The starting design is a nanobody set against a phosphoribosyltransferase domain-containing protein from Bacteria candidate phyla. All structures here are computer models, and every effect on binding is predicted from their interfaces rather than measured.

Target sequence: MPNIKKIKRLMDETEIRETIVKMVDKILTIYSNDLARIVLVGVKTRGVPIAQIVSKIIKEKTDTSVPVVILDIKIYNDDLSFAADGQAITQPPDSSVDISSKILIVCDDVAWTLATNEVVHEILVAYQPAEIKFSVLVDRFEWHSANKEMCAPSFVGLKQSTTSNQIVKVCFKETYDGQTAVWLCEKEESNK

Starting nanobody: QVQLQESGGGLVQAGGSLRLSCAGSGRTFEMDVDAWFRQAPGKEREFVSSIFPDVNLTVYRDSVKGRFTIARDNAANAVYLQMNSLKPEDTAVYYCAALDFGSELDYWGQGTQVTVSS

Folding the sequences together gives this model.
């Protein structure tokens, strides 16, 4: 496991919120007439606070409650269940939520090679949504390596250039990552 | 340092089978998913299959479902892709990857060529 050193704070809590407001404005530019069809999908762990903030800002701006579901890959199963804190995200089987024909906006902290977005996309496409779009707080845009048409984020907070030895770490106090902030970090070199 | 190495590629006739292997060193990291991707000449890399080590959940690209099977051998620290009923459109370089959704740690092999002749 590499050691990670924080080298620069890219955003504090206030800047993160302002950035997410701008992301929501872009979402509303496209989808203001379709809010009833939007489902926000928070990818555990750090995508969940982002999805919750997005939903809250949409509610503040439009008085519309857009649902948030949590995608926890580690407890996903074949029965179209998405876990929320150890519970299925969907309603009980006799009143199951159908995400077919919905606009899925997948929220995550960072986009990089897009490999994890491809996995998420293949999971979700099986449920025949109308659209799958990706929304990330930080995009390490130079490192997109595959399937950009389907998996590159449509809604981006910060585009951040990095070297191959740098990563971006998004911290939320709600997920016990320390104080809420976005950090540029460097991986520890071998044989220091 | 995590390193992944694919093996098992080669030339095969349409309708044939191949088994790809991905051996890891340093794969004692707790990675969320092991996956196979492929890239044909002049095309973008595309997802093929994934397995989640903790729950043995598998995901397949629709075009390979029913023909390909992904499996993990925890004792050998290895992931396999059994490819049956191969078609010329399966011709590509196949890459294994170990991915972590929470930390931006992606590890990739160097790739192994699969060529399916008709």
């Amino acid at each position: 496991m590499p050691n990670i050193k924080k080298i620069k704070r890219l955003m504090d809590e206030t800047e993160i919120r302002e950035t997410i407001v701008k992301m929501v404005d872009k979402i509303l530019t496209i989808y203001s007439n379709d809010l009833a069809r939007i489902v926000l999908v928070g990818v555990k762990t750090r995508g969940v606070p982002i999805a919750q903030i997005v939903s809250k800002i949409i509610k503040e701006k439009t008085d519309t409650s857009v649902p948030v579901v949590i995608l926890d890959i580690k407890i996903y199963n074949d029965d179209l269940s998405f876990a929320a804190d150890g519970q299925a995200i969907t309603q009980p089987p006799d009143s199951s939520v159908d995400i077919s024909s919905k606009i899925l906006i997948v929220c995550d902290d960072v986009a990089w090679t897009l490999a994890t977005n491809e996995v998420v996309h293949e999971i979700l496409v099986a449920y025949q949504p109308a659209e799958i779009k990706f929304s990330v707080l930080v995009d390490r845009f130079e490192w997109h390596s595959a399937n950009k048409e389907m998996c590159a984020p449509s809604f981006v907070g910060l585009k951040q250039s990095t070297t191959s030895n740098q990563i971006v770490k998004v911290c939320f106090k709600e997920t016990y990552d320390g104080q809420t902030a976005v950090w540029l970090c460097e991986k520890e070199e071998s044989n220091k | 340092q995590v390193q992944l190495q694919e093996s098992g590629g080669g030339l095969v006739q349409a309708g044939g089978s191949l088994r790809l292997s991905c051996a890891g060193s340093g794969r004692t990291f707790e990675m969320d998913v092991d996956a196979w991707f492929r890239q044909a000449p002049g095309k973008e890399r595309e997802f093929v299959s994934s397995i989640f080590p903790d729950v043995n959940l598998t995901v397949y690209r629709d075009s390979v479902k029913g023909r390909f099977t992904i499996a993990r051998d925890n004792a050998a620290n290895a992931v396999y892709l059994q490819m049956n009923s191969l078609k010329p459109e399966d011709t590509a370089v196949y890459y294994c990857a170990a991915l972590d959704f929470g930390s931006e740690l992606d590890y990739w092999g160097q790739g192994t060529q699969v060529t399916v002749s008709s």

Numbering is sequential along each chain, with no antibody scheme, and residues belong to the nanobody unless assigned to the target. Framework residues Phe37, Phe47 and Trp108, with Phe52 and Val59 of CDR2, cover a helical stretch of the target from Ala115 to Ile123. In CDR3, Leu99 and Phe101 meet the same stretch, while Glu104 and Asp106 reach the target loop around Trp112. From CDR1, Asp32 forms a salt bridge with target Lys74. This is the first working design, and each new design is built on and compared with whichever is current.

## Design 1: E30D/G102E/E104H

E30D/G102E/E104H is predicted to bind better and becomes the working design. In CDR3, Gly102 offered only a backbone hydrogen bond to target Arg46; glutamate forms a salt bridge with it and hydrogen bonds to target Thr45. His104 gives up a salt bridge to target Arg140 but hydrogen bonds to target Asp109, an acid that plausibly suits histidine better than glutamate. Position 30 makes no lasting contact either way, so the CDR3 pair is the likelier source of the gain.

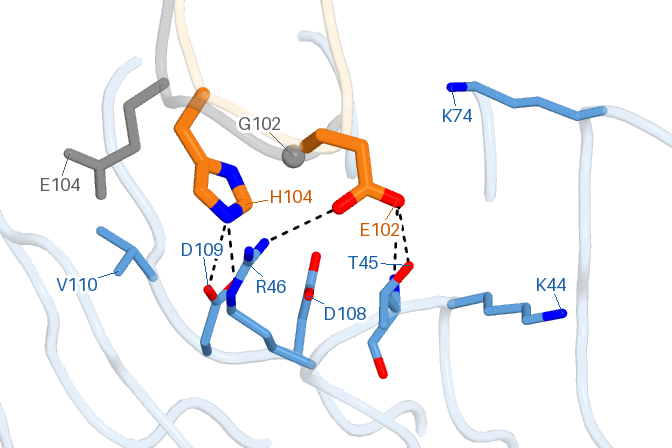
G102E and E104H, with old side chains gray and new ones orange, beside target Thr45, Arg46, Asp109 and Val110 in blue. These views use one predicted model apiece and draw its polar contacts as dashes; the text counts only contacts that most of the models share.

## Design 2: E102Q/L105Y/D106N

With E102Q/L105Y/D106N, all in CDR3, the design ranks far worse. Neutral Gln102 loses the salt bridge to target Arg46, Asn106 loses the hydrogen bond to target Thr113, and Tyr105 leaves target Pro2 and only grazes Trp112. The whole nanobody shifts. Amides nearly match these acids in shape, which suggests that charge matters, though the tyrosine may share the blame.

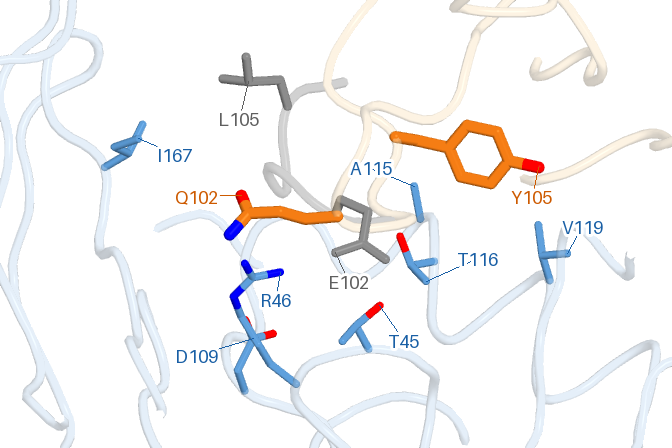
E102Q and L105Y with target Thr45, Arg46, Asp109 and Ile167.

## Design 3: S50D/L99R

S50D/L99R is predicted to be highly damaging. Leu99 rested against target Ala115 and Thr116, and Ser50 of CDR2 lay at the edge of target Val119. The variant cannot be placed reliably, so its contacts are unknown, but charges may be costly to bury on this largely nonpolar surface.

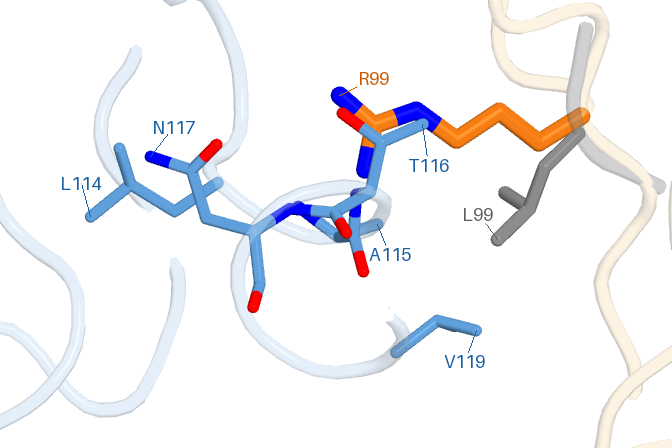
L99R laid onto the working design's pose, near target Ala115, Thr116 and Val119.

## Design 4: L99Y/H104R

The CDR3 pair L99Y/H104R ranks far worse, and no dependable complex emerges. Both side chains grow, so crowding is a possible cause, either where Leu99 met target Ala115 or where His104 met target Asp109 and Val110.

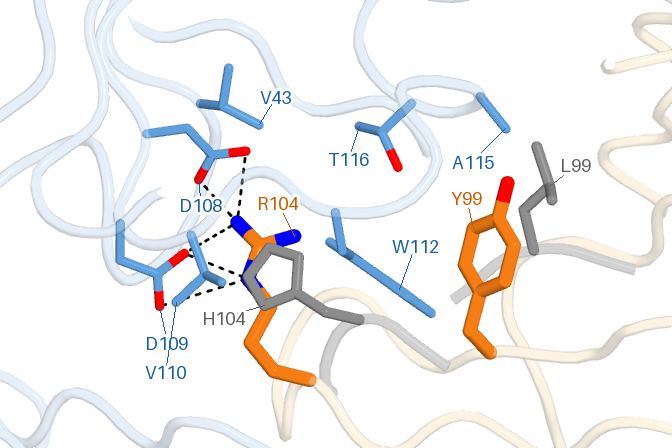
L99Y and H104R with target Asp109, Val110, Ala115 and Thr116.

## Design 5: D54L/L99P

D54L/L99P is predicted to bind far worse, again with an uncertain placement. Asp54 in CDR2 only brushed target Lys74, whereas Leu99 lay directly on the target helix. Proline removes the leucine side chain and restricts the backbone, which could distort CDR3.

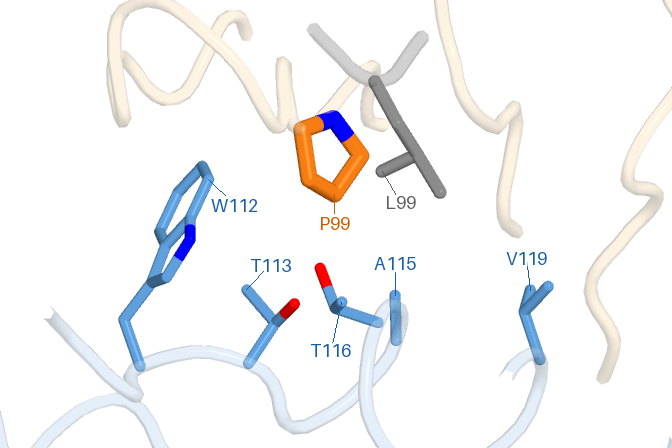
L99P with target Trp112, Ala115 and Thr116.

## Design 6: L57T/F101R

L57T/F101R ranks better and is carried forward. Phe101 sat among target Ile73, Thr116, Val119 and Val120. Arginine keeps contact with target Ile73 and Thr116, and adds a salt bridge to target Asp108 and a hydrogen bond to the target backbone at Lys44. A site that looks hydrophobic can thus have polar partners within reach of a long side chain. In CDR2, Thr57 adds a hydrogen bond to the backbone of target Tyr76, so either mutation may contribute.

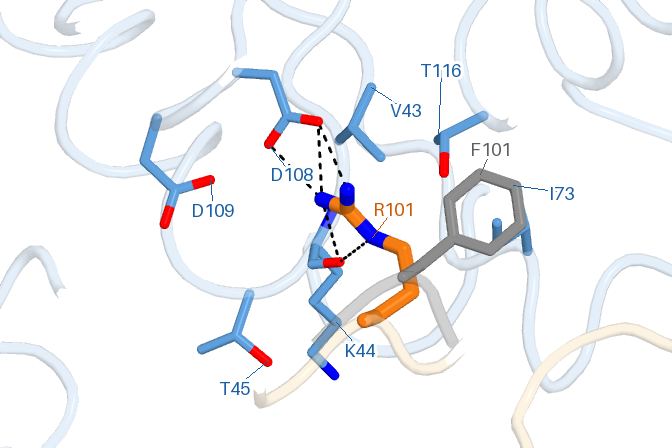
F101R with target Val43, Lys44, Ile73, Asp108 and Thr116.

## Design 7: F52M/V59L

In CDR2, F52M/V59L is predicted to be tolerated, ranking about the same, and the working design is unchanged. Met52 touches target Lys74 instead of the target's Ile73, Tyr76, Val119 and Ile123, while Leu59 trades target Tyr76 for Ile123. The leucine may partly compensate, but the contacts do not fully explain why losing the ring costs so little.

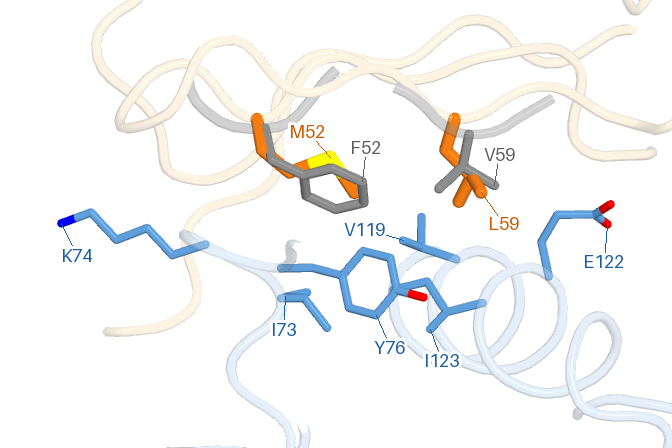
F52M and V59L with target Lys74, Tyr76, Glu122 and Ile123.

## Design 8: D54W/R101Y/H104P

Combining D54W/R101Y/H104P is predicted to be severely damaging. The replaced residues all had polar partners on the target: Asp54 paired with Lys74, Arg101 with Asp108, and His104 with Asp109. No trustworthy arrangement is found for the variant, and removing those pairings together is a likely reason.

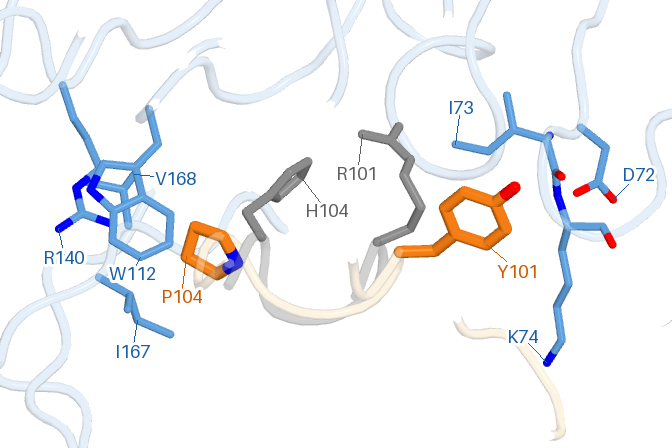
R101Y and H104P superimposed on the working design's pose, with target Ile73, Lys74, Trp112 and Arg140.

## Design 9: S103G/H104N

S103G/H104N ranks far worse, leaving the binding geometry unresolved. Ser103 had little contact to lose, but glycine may loosen CDR3. Asparagine can hydrogen bond, yet may not reproduce the fit of the histidine ring against target Asp109 and Val110.

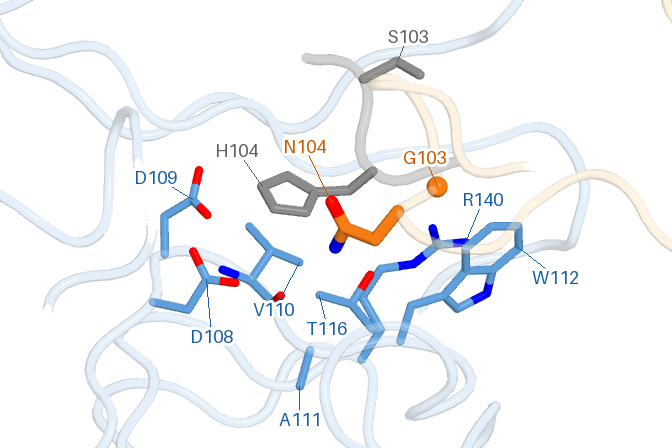
S103G and H104N laid onto the working design's pose, near target Asp109, Val110 and Trp112.

## Design 10: V55S/S103L

V55S/S103L is predicted to be advantageous, and both mutations join the working design. Where Ser103 only skimmed the surface, leucine nestles against target Met1, Pro2, Ile4 and Ile167, a hydrophobic patch suited to an aliphatic side chain. In CDR2, Ser55 exchanges valine's contact with target Ile75 for a hydrogen bond to the backbone of target Tyr76.

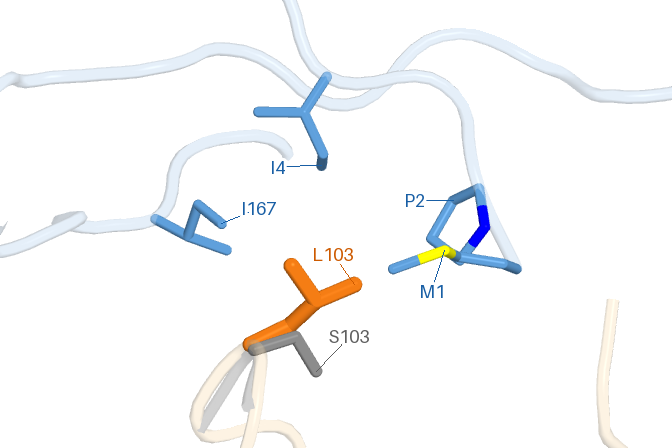
S103L with target Met1, Pro2, Ile4 and Ile167.

## Design 11: D32Y/S55V

The design carrying D32Y/S55V is predicted to bind worse. Tyr32 in CDR1 loses aspartate's contact with target Lys74 and finds no stable substitute. Restoring Val55 gives up the hydrogen bond to target Tyr76 for contact with target Ile75. Small polar residues appear to suit this target loop, though the two effects cannot be separated.

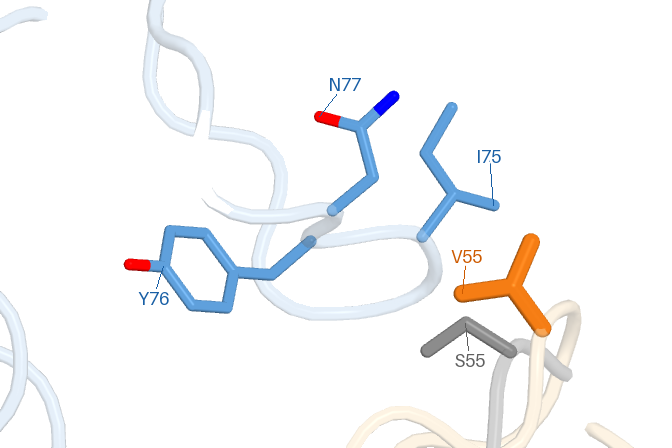
S55V with target Ile75, Tyr76 and Asn77.

## Design 12: V33A/F52Y/L103G

V33A/F52Y/L103G, one mutation in each CDR, ranks far worse and yields no reliable complex. Alanine shortens the side chain that met target Val119, and glycine removes the one on the target's Ile4 and Ile167 patch. Tyrosine brings a hydroxyl into mostly nonpolar surroundings. Poorer hydrophobic packing is a reasonable reading.

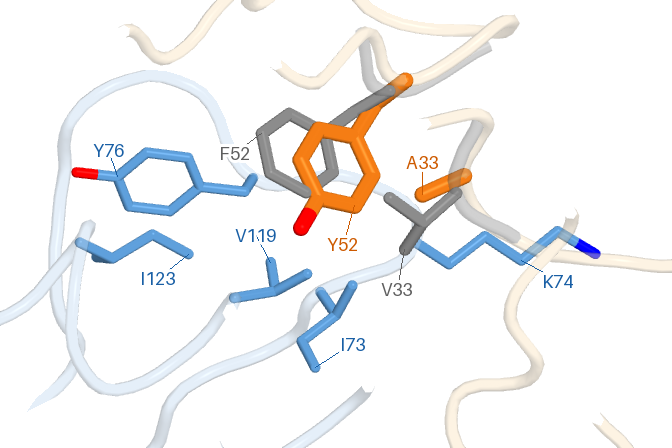
V33A and F52Y overlaid on the working design's pose, with target Ile73, Tyr76, Val119 and Ile123.

## Design 13: R101E/H104R

R101E/H104R is predicted to bind far worse. The model settles on no clear placement, but an acid at 101 would be expected to repel target Asp108, formerly arginine's partner. His104 is lost too, and as in design 4, offering arginine to target Asp109 does not rescue the design.

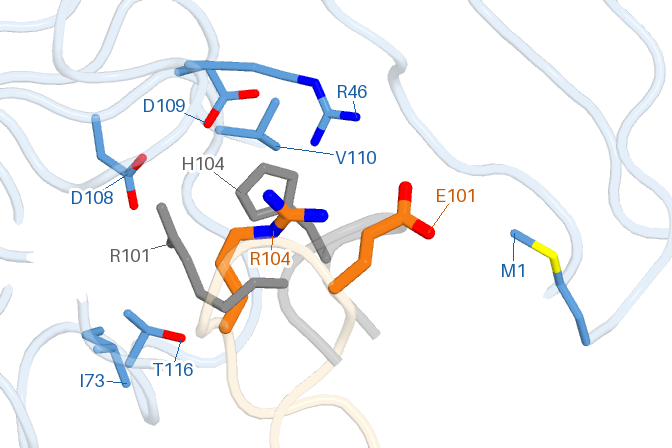
R101E and H104R laid onto the working design's pose, with target Asp108, Asp109 and Val110.

## Design 14: D32W/F52D

With D32W/F52D, the nanobody ranks far worse. Asp52 gains a salt bridge to target Lys74 but abandons the target's Ile73, Tyr76, Val119 and Ile123. Trp32 hardly reaches that lysine, and Ser55 loses its hydrogen bond. Since methionine was tolerated at 52, the trouble may lie in the new charge or the bulky tryptophan more than in losing the ring.

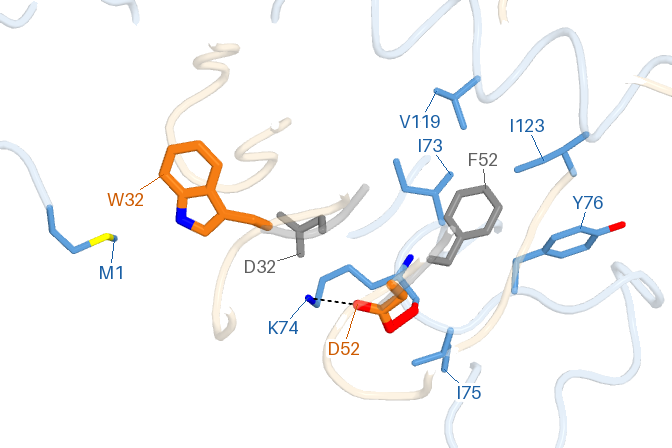
D32W and F52D with target Ile73, Lys74, Tyr76 and Val119.

## Design 15: T57F/L99F

T57F/L99F is predicted to bind worse. In CDR2, Phe57 gives up threonine's hydrogen bonds and lies along target Tyr76, Asn77 and Asp78. Phe99 extends from target Ala115 to Val119, while Val33 loses its own contact with that valine. The larger ring at 99 may be displacing a neighbour.

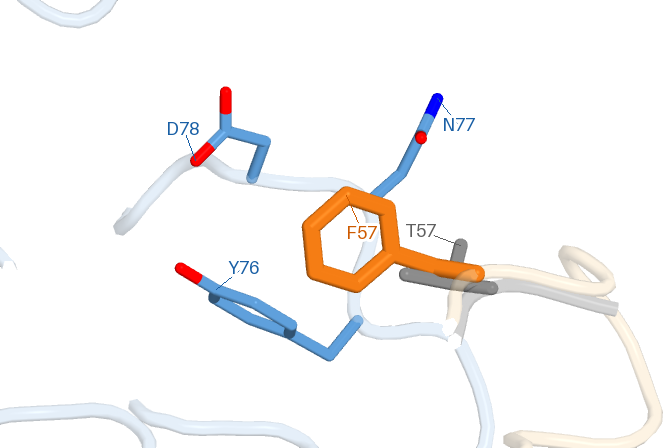
T57F with target Tyr76, Asn77 and Asp78.

## Design 16: T57F/D100E

T57F/D100E ranks better and becomes the working design. Phe57 again lies along target Tyr76 to Asp78. In CDR3, the longer Glu100 reaches target Met1, where aspartate had no stable contact, and Arg101 gains a hydrogen bond to the backbone of target Val43. Designs 15 and 16 share T57F, so their difference lies with its partners: L99F may hurt, D100E may help, or both.

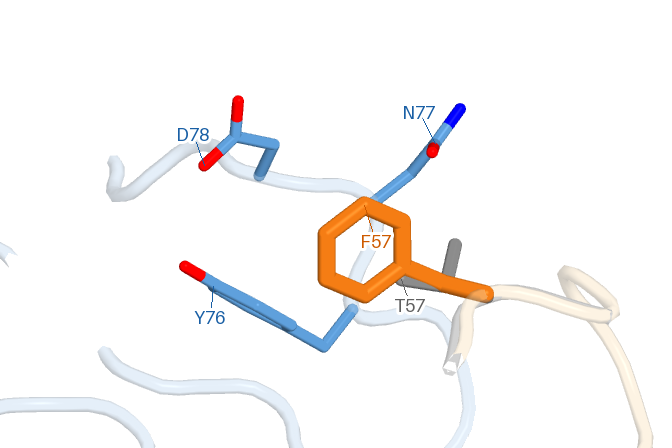
T57F beside the target's Tyr76, Asn77 and Asp78.

## Design 17: S55L/E102Y

S55L/E102Y is predicted to be strongly damaging. Tyr102 removes a negative charge near target Asp177, touches target Met1 and hydrogen bonds to target Lys169, but forfeits the salt bridge to target Arg46. Leu55 loses serine's hold on target Ile75 and Tyr76. The new contacts apparently cannot replace the old ones.

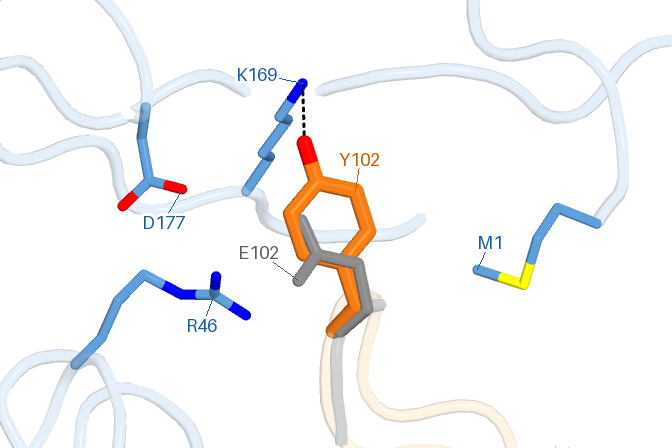
E102Y with target Met1, Arg46, Lys169 and Asp177.

## Design 18: F29S/M31I/L99F

The triple mutation F29S/M31I/L99F ranks far worse. The CDR1 positions lose only glancing contact with target Lys74, and Phe99 meets target Ala115 and Thr116. Elsewhere, framework Arg45 loses its salt bridge to target Glu118, and Glu44 and Arg101 lose hydrogen bonds to the target backbone. Bulk at 99 may disturb the wider fit, although an altered CDR1 shape could also contribute.

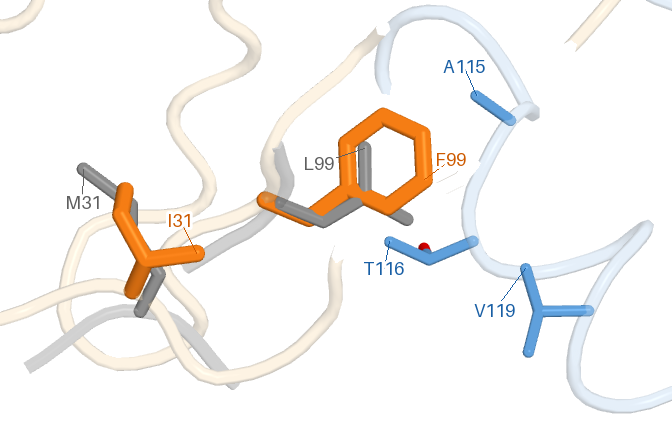
M31I and L99F with target Ala115, Thr116 and Val119.

## The resulting nanobody

Design 16 is the best overall and is predicted to bind far better than the start. It carries E30D/V55S/L57F/D100E/F101R/G102E/S103L/E104H.

Final sequence: QVQLQESGGGLVQAGGSLRLSCAGSGRTFDMDVDAWFRQAPGKEREFVSSIFPDSNFTVYRDSVKGRFTIARDNAANAVYLQMNSLKPEDTAVYYCAALERELHLDYWGQGTQVTVSS

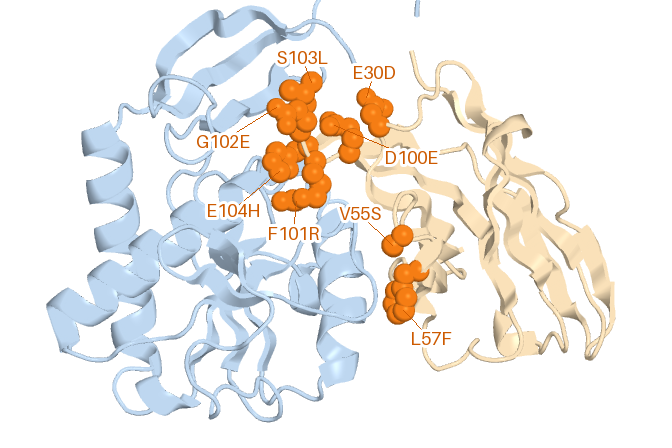
The final complex, with the target pale blue, the nanobody pale orange and side chains that differ from the start as orange spheres.

The predictions favor a CDR3 that matches the target's mixed chemistry: Arg101 for target Asp108, Glu102 for target Arg46, hydrophobic Leu103 for the patch around target Ile4 and Ile167, His104 for target Asp109, and Asp106 for target Thr113. Against the target helix, they favor Leu99 alongside Val33, the framework aromatics and a nonpolar residue at 52. Along the target loop from Lys74 to Asp78, they favor aspartates at 32 and 54 and a small hydrogen-bonding residue at 55, while 57 accommodates threonine or phenylalanine.

The predictions argue against replacing Leu99 or His104, removing the charges at 101 and 102, putting glycine at 103, or placing acids at 50 and 52 by the nonpolar face of the helix. Every design with one of these changes ranks worse, though each carries other mutations too, so the preferences are firmer as a pattern than at any single position.